# Mutating an antibody against YjbR

The target is the YjbR protein from Pseudonocardiaceae, possibly a single domain of it: MPPSRIGPFPRSPQWNPGAKGARRCPRPTGAPAIVSVVHGRMSAMGVSANALQAMIDGLADVRSESVRDYTAFSVHGTRFGYHWPRTATVGLKQTLSEQAALVAERPEVFEVQFTAGGFGWVVVHLEGIDADEFEELLYEAWRLSAPGELAEAHPFTPAGPR

The starting binder is an antibody Fv with heavy and light chains: VH: QVQLVQSGAEVKKPGSSVKVSCKASGGSISRLTISWVRQAPGQGLEWMGRIIPRLLSTNYAQKFQGRVTITADESTSTAYMELSSLRSEDTAVYYCASRKVFTTSSGELRPIWGQGTMVTVSS VL: DIQMTQSPSSLSASVGDRVTITCRASQGIDSYLAWYQQKPGKAPKLLIYDYDKLQTGVPSRFSGSGSGTDFTFTISSLQPEDIATYYCQQYSFMTSTFGGGTKVEIK

A model of the two together, with the target as the first chain:
Amino acid sequence: MPPSRIGPFPRSPQWNPGAKGARRCPRPTGAPAIVSVVHGRMSAMGVSANALQAMIDGLADVRSESVRDYTAFSVHGTRFGYHWPRTATVGLKQTLSEQAALVAERPEVFEVQFTAGGFGWVVVHLEGIDADEFEELLYEAWRLSAPGELAEAHPFTPAGPR
Amino acid sequence: QVQLVQSGAEVKKPGSSVKVSCKASGGSISRLTISWVRQAPGQGLEWMGRIIPRLLSTNYAQKFQGRVTITADESTSTAYMELSSLRSEDTAVYYCASRKVFTTSSGELRPIWGQGTMVTVSS
Amino acid sequence: DIQMTQSPSSLSASVGDRVTITCRASQGIDSYLAWYQQKPGKAPKLLIYDYDKLQTGVPSRFSGSGSGTDFTFTISSLQPEDIATYYCQQYSFMTSTFGGGTKVEIK
């Protein structure tokens, strides 16, 4: 069975509002959650280490390997992500065009990590990203790395409430 | 054009330490990964470790764990490698090498190498 | 640490010969493999990155192939200026390991 023909999901119309200019999650202004509401209110923004782990646990066949100051994620021997707890960042494999778009639109959340293997790697600042958006980017990194048959068997399914 | 300029040759006694510098000329190290690679006379290349200043991340080859310390000073655009408890077999040329962690163009990322620093350990 | 086993350690060939050098990683490294050329007294020069991508300005007689753990570097027609030592380098996990090197000579 030839894999790649059923290959990667583009950002599909079903989940992609197509409204980058119409409705975007507000970026953090550089002010911490303290500015919005300090006493007991949860921010809608941010991905905790526990939420990240839950999202990783929901992906098929992920191997996590911890090194001194980061954890690397792979699927079938192919790297798709890195987590640096000290800076609360995740590096994710993305397409070159998505890397450029993410960094251009929200440079306080997304930074170029590097280009390798024909992909554009993006560092994501976990405190400034909506969990639903991050989960989509995490899935895409996994999908870009997973064998075609595995990716087809596991389409994107957002996790339940966290 | 970014260049990596290393500190000069050193002669050291066994048991001492050496600290080699690597200055990024024409740019900042904040967007670089800086690696240290050594090569003893007539021998192959040996990766020692690296620092990613933007991510506050270091990693060392197991062989050098406990003897090597890699740091960076972003205000001077300089990375450092310190090797302690020197032995004669640490006699080598020490290179820093960088790879950009940022690019605005699709295509290759060419690593940049410093000129090398000879460290001679002899009694 | 990922070990890289490079072979042969040296070889001698005639101008025009096809030269093949191999590297094997102790675990999967995806596509994160480079090939370097080093001449005496000089820093290494990148020839191939991401296992099969030719660096800009490198002659097309150089090529790379392989996958996962087994990688091959080829000079399709050896030239006198190709006398050098060649190294593979893995760079997965944001760390690195060099192979032991292959000294190429012309007989």

The site spans target strands carrying Tyr70, Arg79, Tyr82, Trp84 and Glu111 to Ala116, with nearby loops and helices. Numbering runs sequentially along each chain. Binder residues are labelled heavy or light, and unlabelled residues are the target's. Every structure and outcome here is computed, and none is measured.

## Heavy F102V + light F93L

How does this mutant bind compared with the starting design?

Result: About equally, by prediction, so neither mutation is kept.

In CDR-H3, heavy Phe102 only grazes Val112 and Gln113, and valine makes no lasting contact. In CDR-L3, light Leu93 preserves the packing on Arg79 and the backbone hydrogen bond to Tyr70. The pose shifts, but little seems lost.

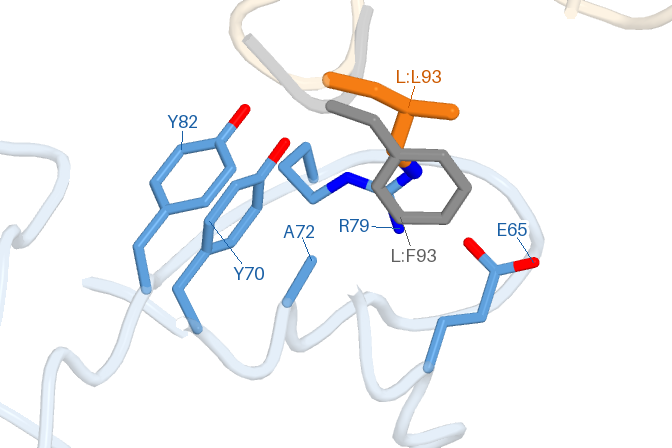
Light F93L near Tyr70, Arg79 and Tyr82, with the old side chain gray, the new one orange and target residues blue. In every panel, a dashed line is a polar contact in that particular model; the text counts only contacts that most of the models share.

## Heavy N59D + heavy S105V

How does this pair stack up against the starting design?

Result: Ahead in predicted binding, and both mutations carry forward.

In CDR-H2, heavy Asn59 merely brushes Val67 and Tyr70, whereas aspartate forms a salt bridge with Arg68 and a hydrogen bond to Tyr70. Heavy residue 105 has no steady contact either way. The new polar contacts may explain the gain, though neither mutation is tested alone.

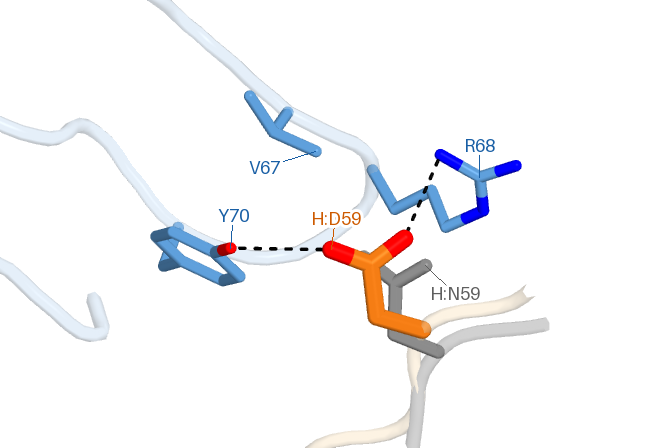
Heavy N59D beside Val67, Arg68 and Tyr70.

## Heavy D59F + heavy V101H

How would these mutations change engagement with the target?

Result: Predicted engagement is far weaker, and both are dropped.

No reliable pose emerges. Phenylalanine cannot reproduce heavy Asp59's polar bonds to Arg68 and Tyr70, and histidine may crowd the strand at Val112 to Phe114, which heavy Val101 lightly touches. Either could be responsible.

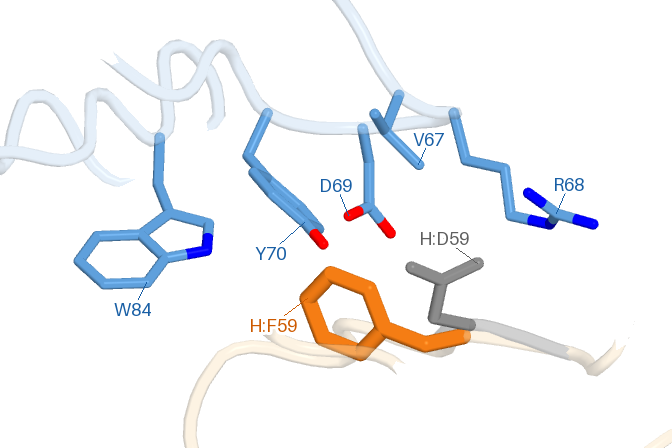
Heavy D59F laid onto the earlier pose, near Arg68, Asp69 and Tyr70.

## Heavy F102L + light S92R

Should we expect binding to stay intact or to change?

Result: It changes greatly for the worse in the prediction, so neither is kept.

In the best design so far, heavy Phe102 packs against Glu111 and Val123 and bonds backbone to backbone with Val112. Light Ser92 skims Arg79 and Tyr82. The mutant has no dependable pose. An arginine beside Arg79 could be repelled, although the lost aromatic ring may also matter.

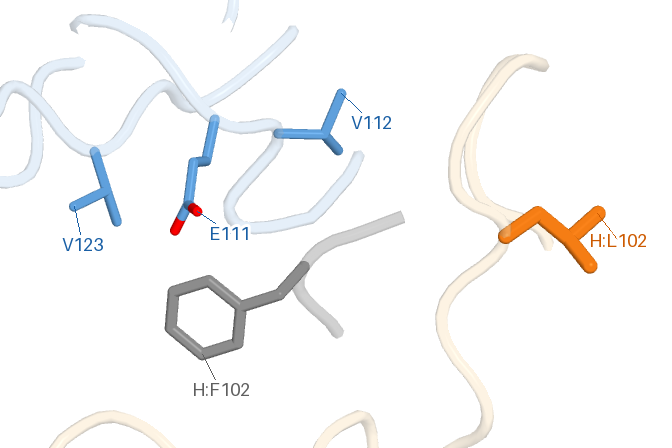
Heavy F102L laid onto the earlier pose, near Glu111, Val112 and Val123.

## Heavy R54A + heavy T58I

Do these CDR-H2 mutations affect binding?

Result: They seem to: predicted binding weakens sharply, and both are discarded.

Alanine cannot form heavy Arg54's salt bridge with Glu111. Heavy Thr58 bonds to Asp69 through its backbone, which isoleucine could also do. That makes the lost charge the likelier cause, but the pairing and the lack of a trustworthy pose leave this open.

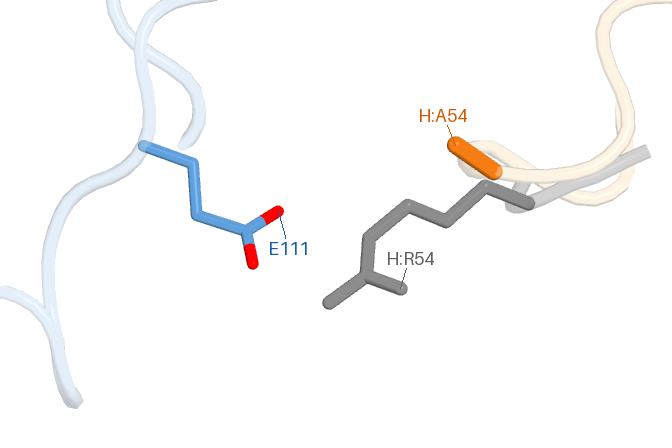
Heavy R54A laid onto the earlier pose, facing Glu111.

## Heavy T104W + light D30G

Would you expect this pair to destabilise the complex?

Result: Yes, the modelled complex is likely less stable, and neither is kept.

Heavy Thr104 scarcely reaches Val112, while tryptophan packs against it and against Gln99, Ala100 and Val103. Light Gly30 gives up faint contacts with Thr78, Arg79 and Lys93. The pose shifts, and heavy Ser57 loses its hydrogen bond to Asp69. Added packing apparently fails to offset the changes elsewhere.

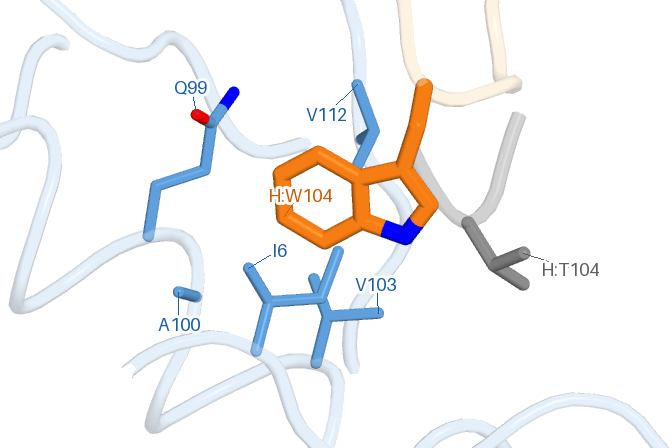
Heavy T104W near Gln99, Ala100, Val103 and Val112, with the old binder laid onto the new pose.

## Heavy G107S + light S92D

How does this mutant bind compared with the best design so far?

Result: More tightly, by prediction, and both mutations are retained.

Heavy residue 107 still has no steady contact, and light Asp92, like serine, only grazes Arg79 and Tyr82. A negative charge near Arg79 may help, which would fit the poor showing of arginine here. CDR-H3 also adjusts: heavy Thr104 packs on Val112 and Thr115, and heavy Phe102 moves its backbone bond to Gln113. The credit cannot be divided.

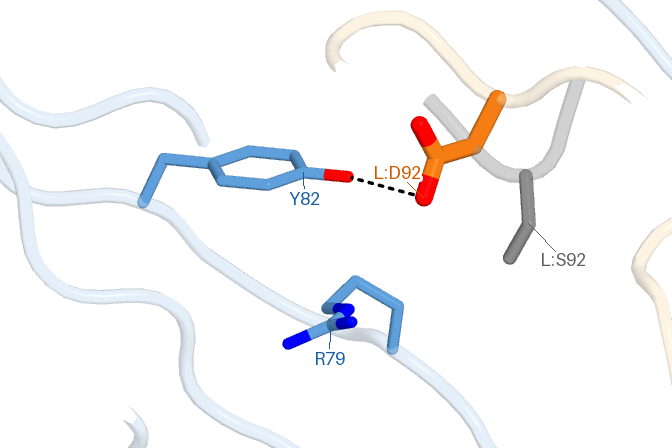
Light S92D beside Arg79 and Tyr82.

## Light Y32F

How does this mutant stack up against the best design so far?

Result: Roughly level in predicted binding, so tyrosine stays.

In CDR-L1, light Tyr32 rests on Ala116. Phenylalanine keeps that contact and adds Phe114, while heavy Thr104 leaves Thr115. The ring seems sufficient without its hydroxyl.

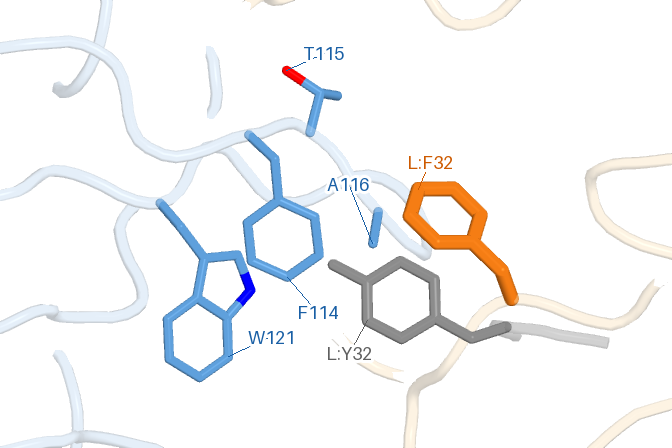
Light Y32F near Phe114, Thr115, Ala116 and Trp121.

## Light I29D

How would this mutation change engagement with the target?

Result: It strengthens predicted engagement and is carried forward.

Light Ile29 has no steady target contact, and aspartate only brushes Gly77 and Thr78. The gain belongs to this mutation alone, but such faint contacts do not explain it.

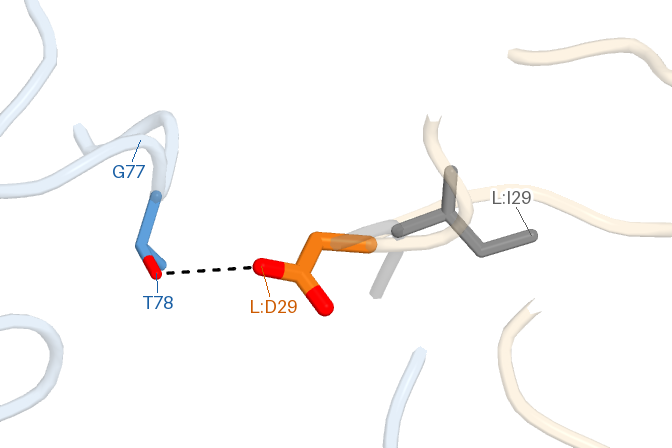
Light I29D beside Gly77 and Thr78.

## Heavy F102P + light Y32W

Should we expect this pair to leave binding intact or change it?

Result: Predicted binding stays about the same, and neither is adopted.

Heavy Pro102 packs on Val112, replacing phenylalanine's contact with Val123 and backbone bond to Gln113. Light Trp32 keeps Ala116 and gains Phe114, but loses tyrosine's packing and hydrogen bond at Thr115. The pose shifts, bringing heavy Val105 against Gln99 and Ala100. Gains and losses may cancel.

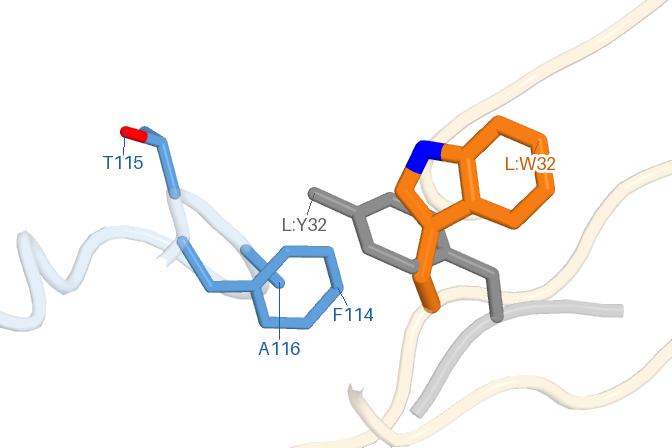
Light Y32W near Phe114, Thr115 and Ala116.

## Heavy D59N + heavy V101S

Do these mutations affect how the antibody binds?

Result: They seem to: predicted binding improves, and both are kept.

By now heavy Asp59 no longer bridges to Arg68, and the restored asparagine matches its packing and hydrogen bond with Tyr70. Heavy Val101 only grazes Gln113, whereas serine hydrogen-bonds to that residue's backbone. Heavy Phe102 also regains Glu111 and Val112. A small polar side chain suits an exposed strand edge, so serine is the likelier contributor, though it is not tested alone.

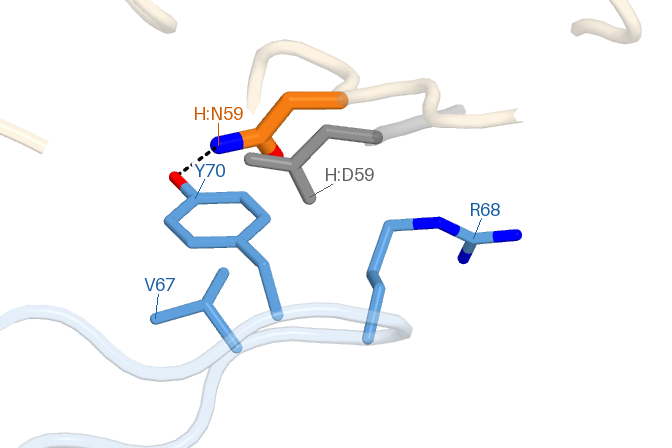
Heavy D59N beside Val67, Arg68 and Tyr70.

## Heavy F102M + light M94W

Would you expect these mutations to destabilise the complex?

Result: Yes, severely, according to the prediction, and both are rejected.

Heavy Met102 still packs on Glu111 and Val123 but lacks the backbone bond to Val112. Light Trp94 meets Tyr70, Tyr82 and Trp84, as methionine does. Yet the pose shifts, and heavy Ser101 and Thr103 lose their hydrogen bonds to the target strand. The bulky tryptophan may push the binder out of register, though either mutation could contribute.

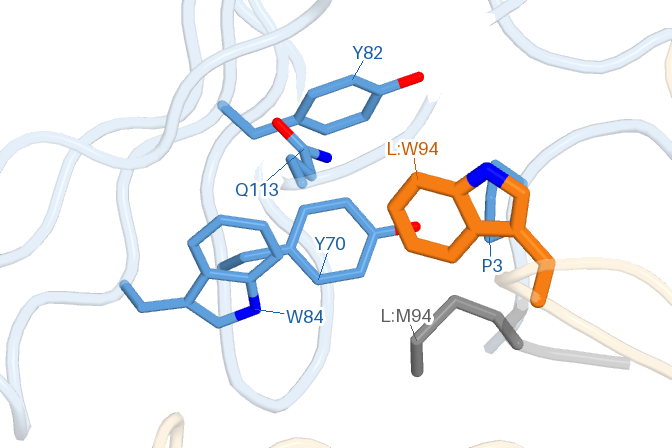
Light M94W near Tyr70, Tyr82 and Trp84, with the old binder laid onto the new pose.

## Light M94L

How does this mutant bind compared with the best design so far?

Result: More weakly, by prediction, so methionine stays.

Light Leu94 keeps Tyr70 and Tyr82 but misses Trp84. Elsewhere, light Asp92 loses a salt bridge that it makes with Arg79 in the best design so far. Methionine's long, flexible chain probably fits this aromatic cluster better than a branched one.

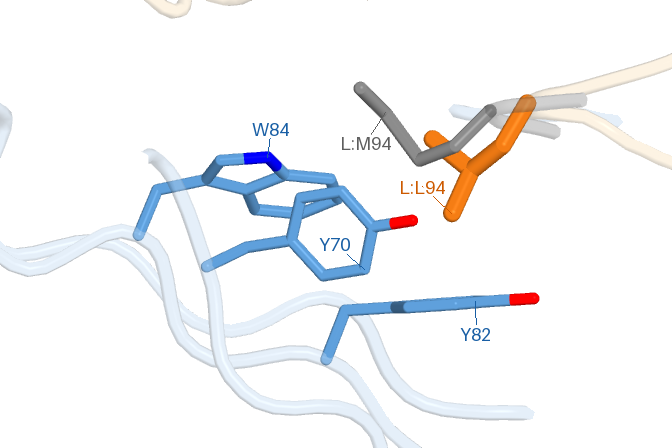
Light M94L among Tyr70, Tyr82 and Trp84.

## Heavy S57G

How does this mutant stack up against the best design so far?

Result: Behind in predicted binding, so serine stays.

Heavy Ser57 hydrogen-bonds to Asp69, while glycine only skims Asp69 and Trp84. Heavy Thr58 picks up a bond to Asp69, but heavy Arg31 loses its salt bridge with Glu111. Removing the hydroxyl and loosening the loop may both be costly.

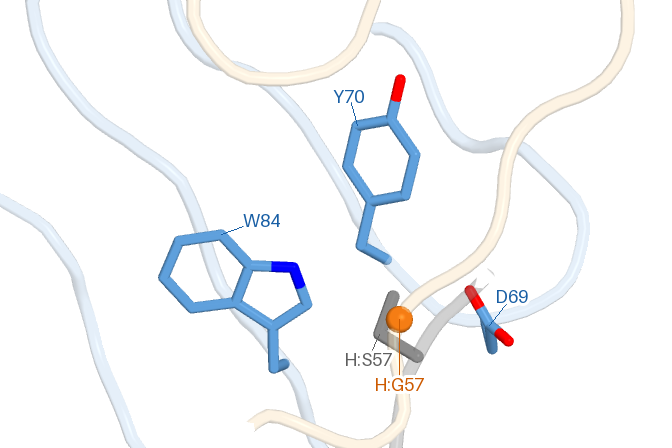
Heavy S57G near Asp69, Tyr70 and Trp84.

## What this target wants

The best design overall carries heavy V101S + S105V + G107S and light I29D + S92D, and is predicted to bind far better than the start: VH: QVQLVQSGAEVKKPGSSVKVSCKASGGSISRLTISWVRQAPGQGLEWMGRIIPRLLSTNYAQKFQGRVTITADESTSTAYMELSSLRSEDTAVYYCASRKSFTTVSSELRPIWGQGTMVTVSS VL: DIQMTQSPSSLSASVGDRVTITCRASQGDDSYLAWYQQKPGKAPKLLIYDYDKLQTGVPSRFSGSGSGTDFTFTISSLQPEDIATYYCQQYDFMTSTFGGGTKVEIK

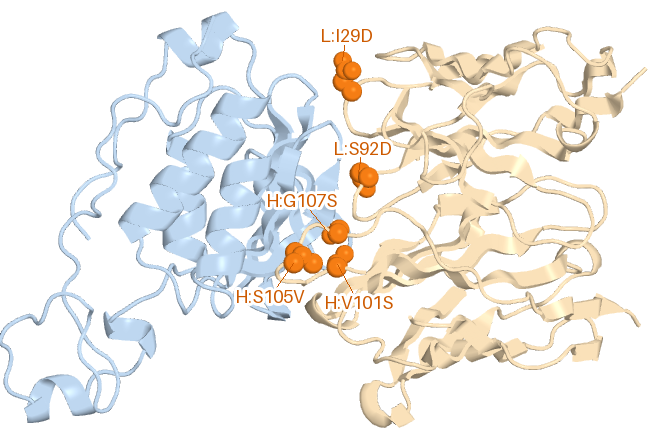
The final complex, with the target pale blue, the binder pale orange and side chains that differ from the start as orange spheres.

The predictions favor complementary charges, with heavy Arg31 and Arg54 at Glu111 and light Asp92 at Arg79. They also favor light Asp29, for unclear reasons.

Polar contacts appear to set the alignment. Heavy Ser57 and the backbone of heavy Thr58 hold Asp69, and asparagine or aspartate at heavy 59 bonds to Tyr70. Heavy Ser101, Phe102 and Thr103 bond to the target backbone at Val112 and Gln113.

For packing, the models favor flexible light Met94 among Tyr70, Tyr82 and Trp84, with light Phe93 and heavy Leu55 alongside, and an aromatic ring at light 32 over Ala116.

The clearest things to avoid are leucine at light 94 and glycine at heavy 57. Paired mutations also argue, less directly, against arginine at light 92, losing heavy Arg54, and bulky rings at heavy 59, 101 and 104 or light 94.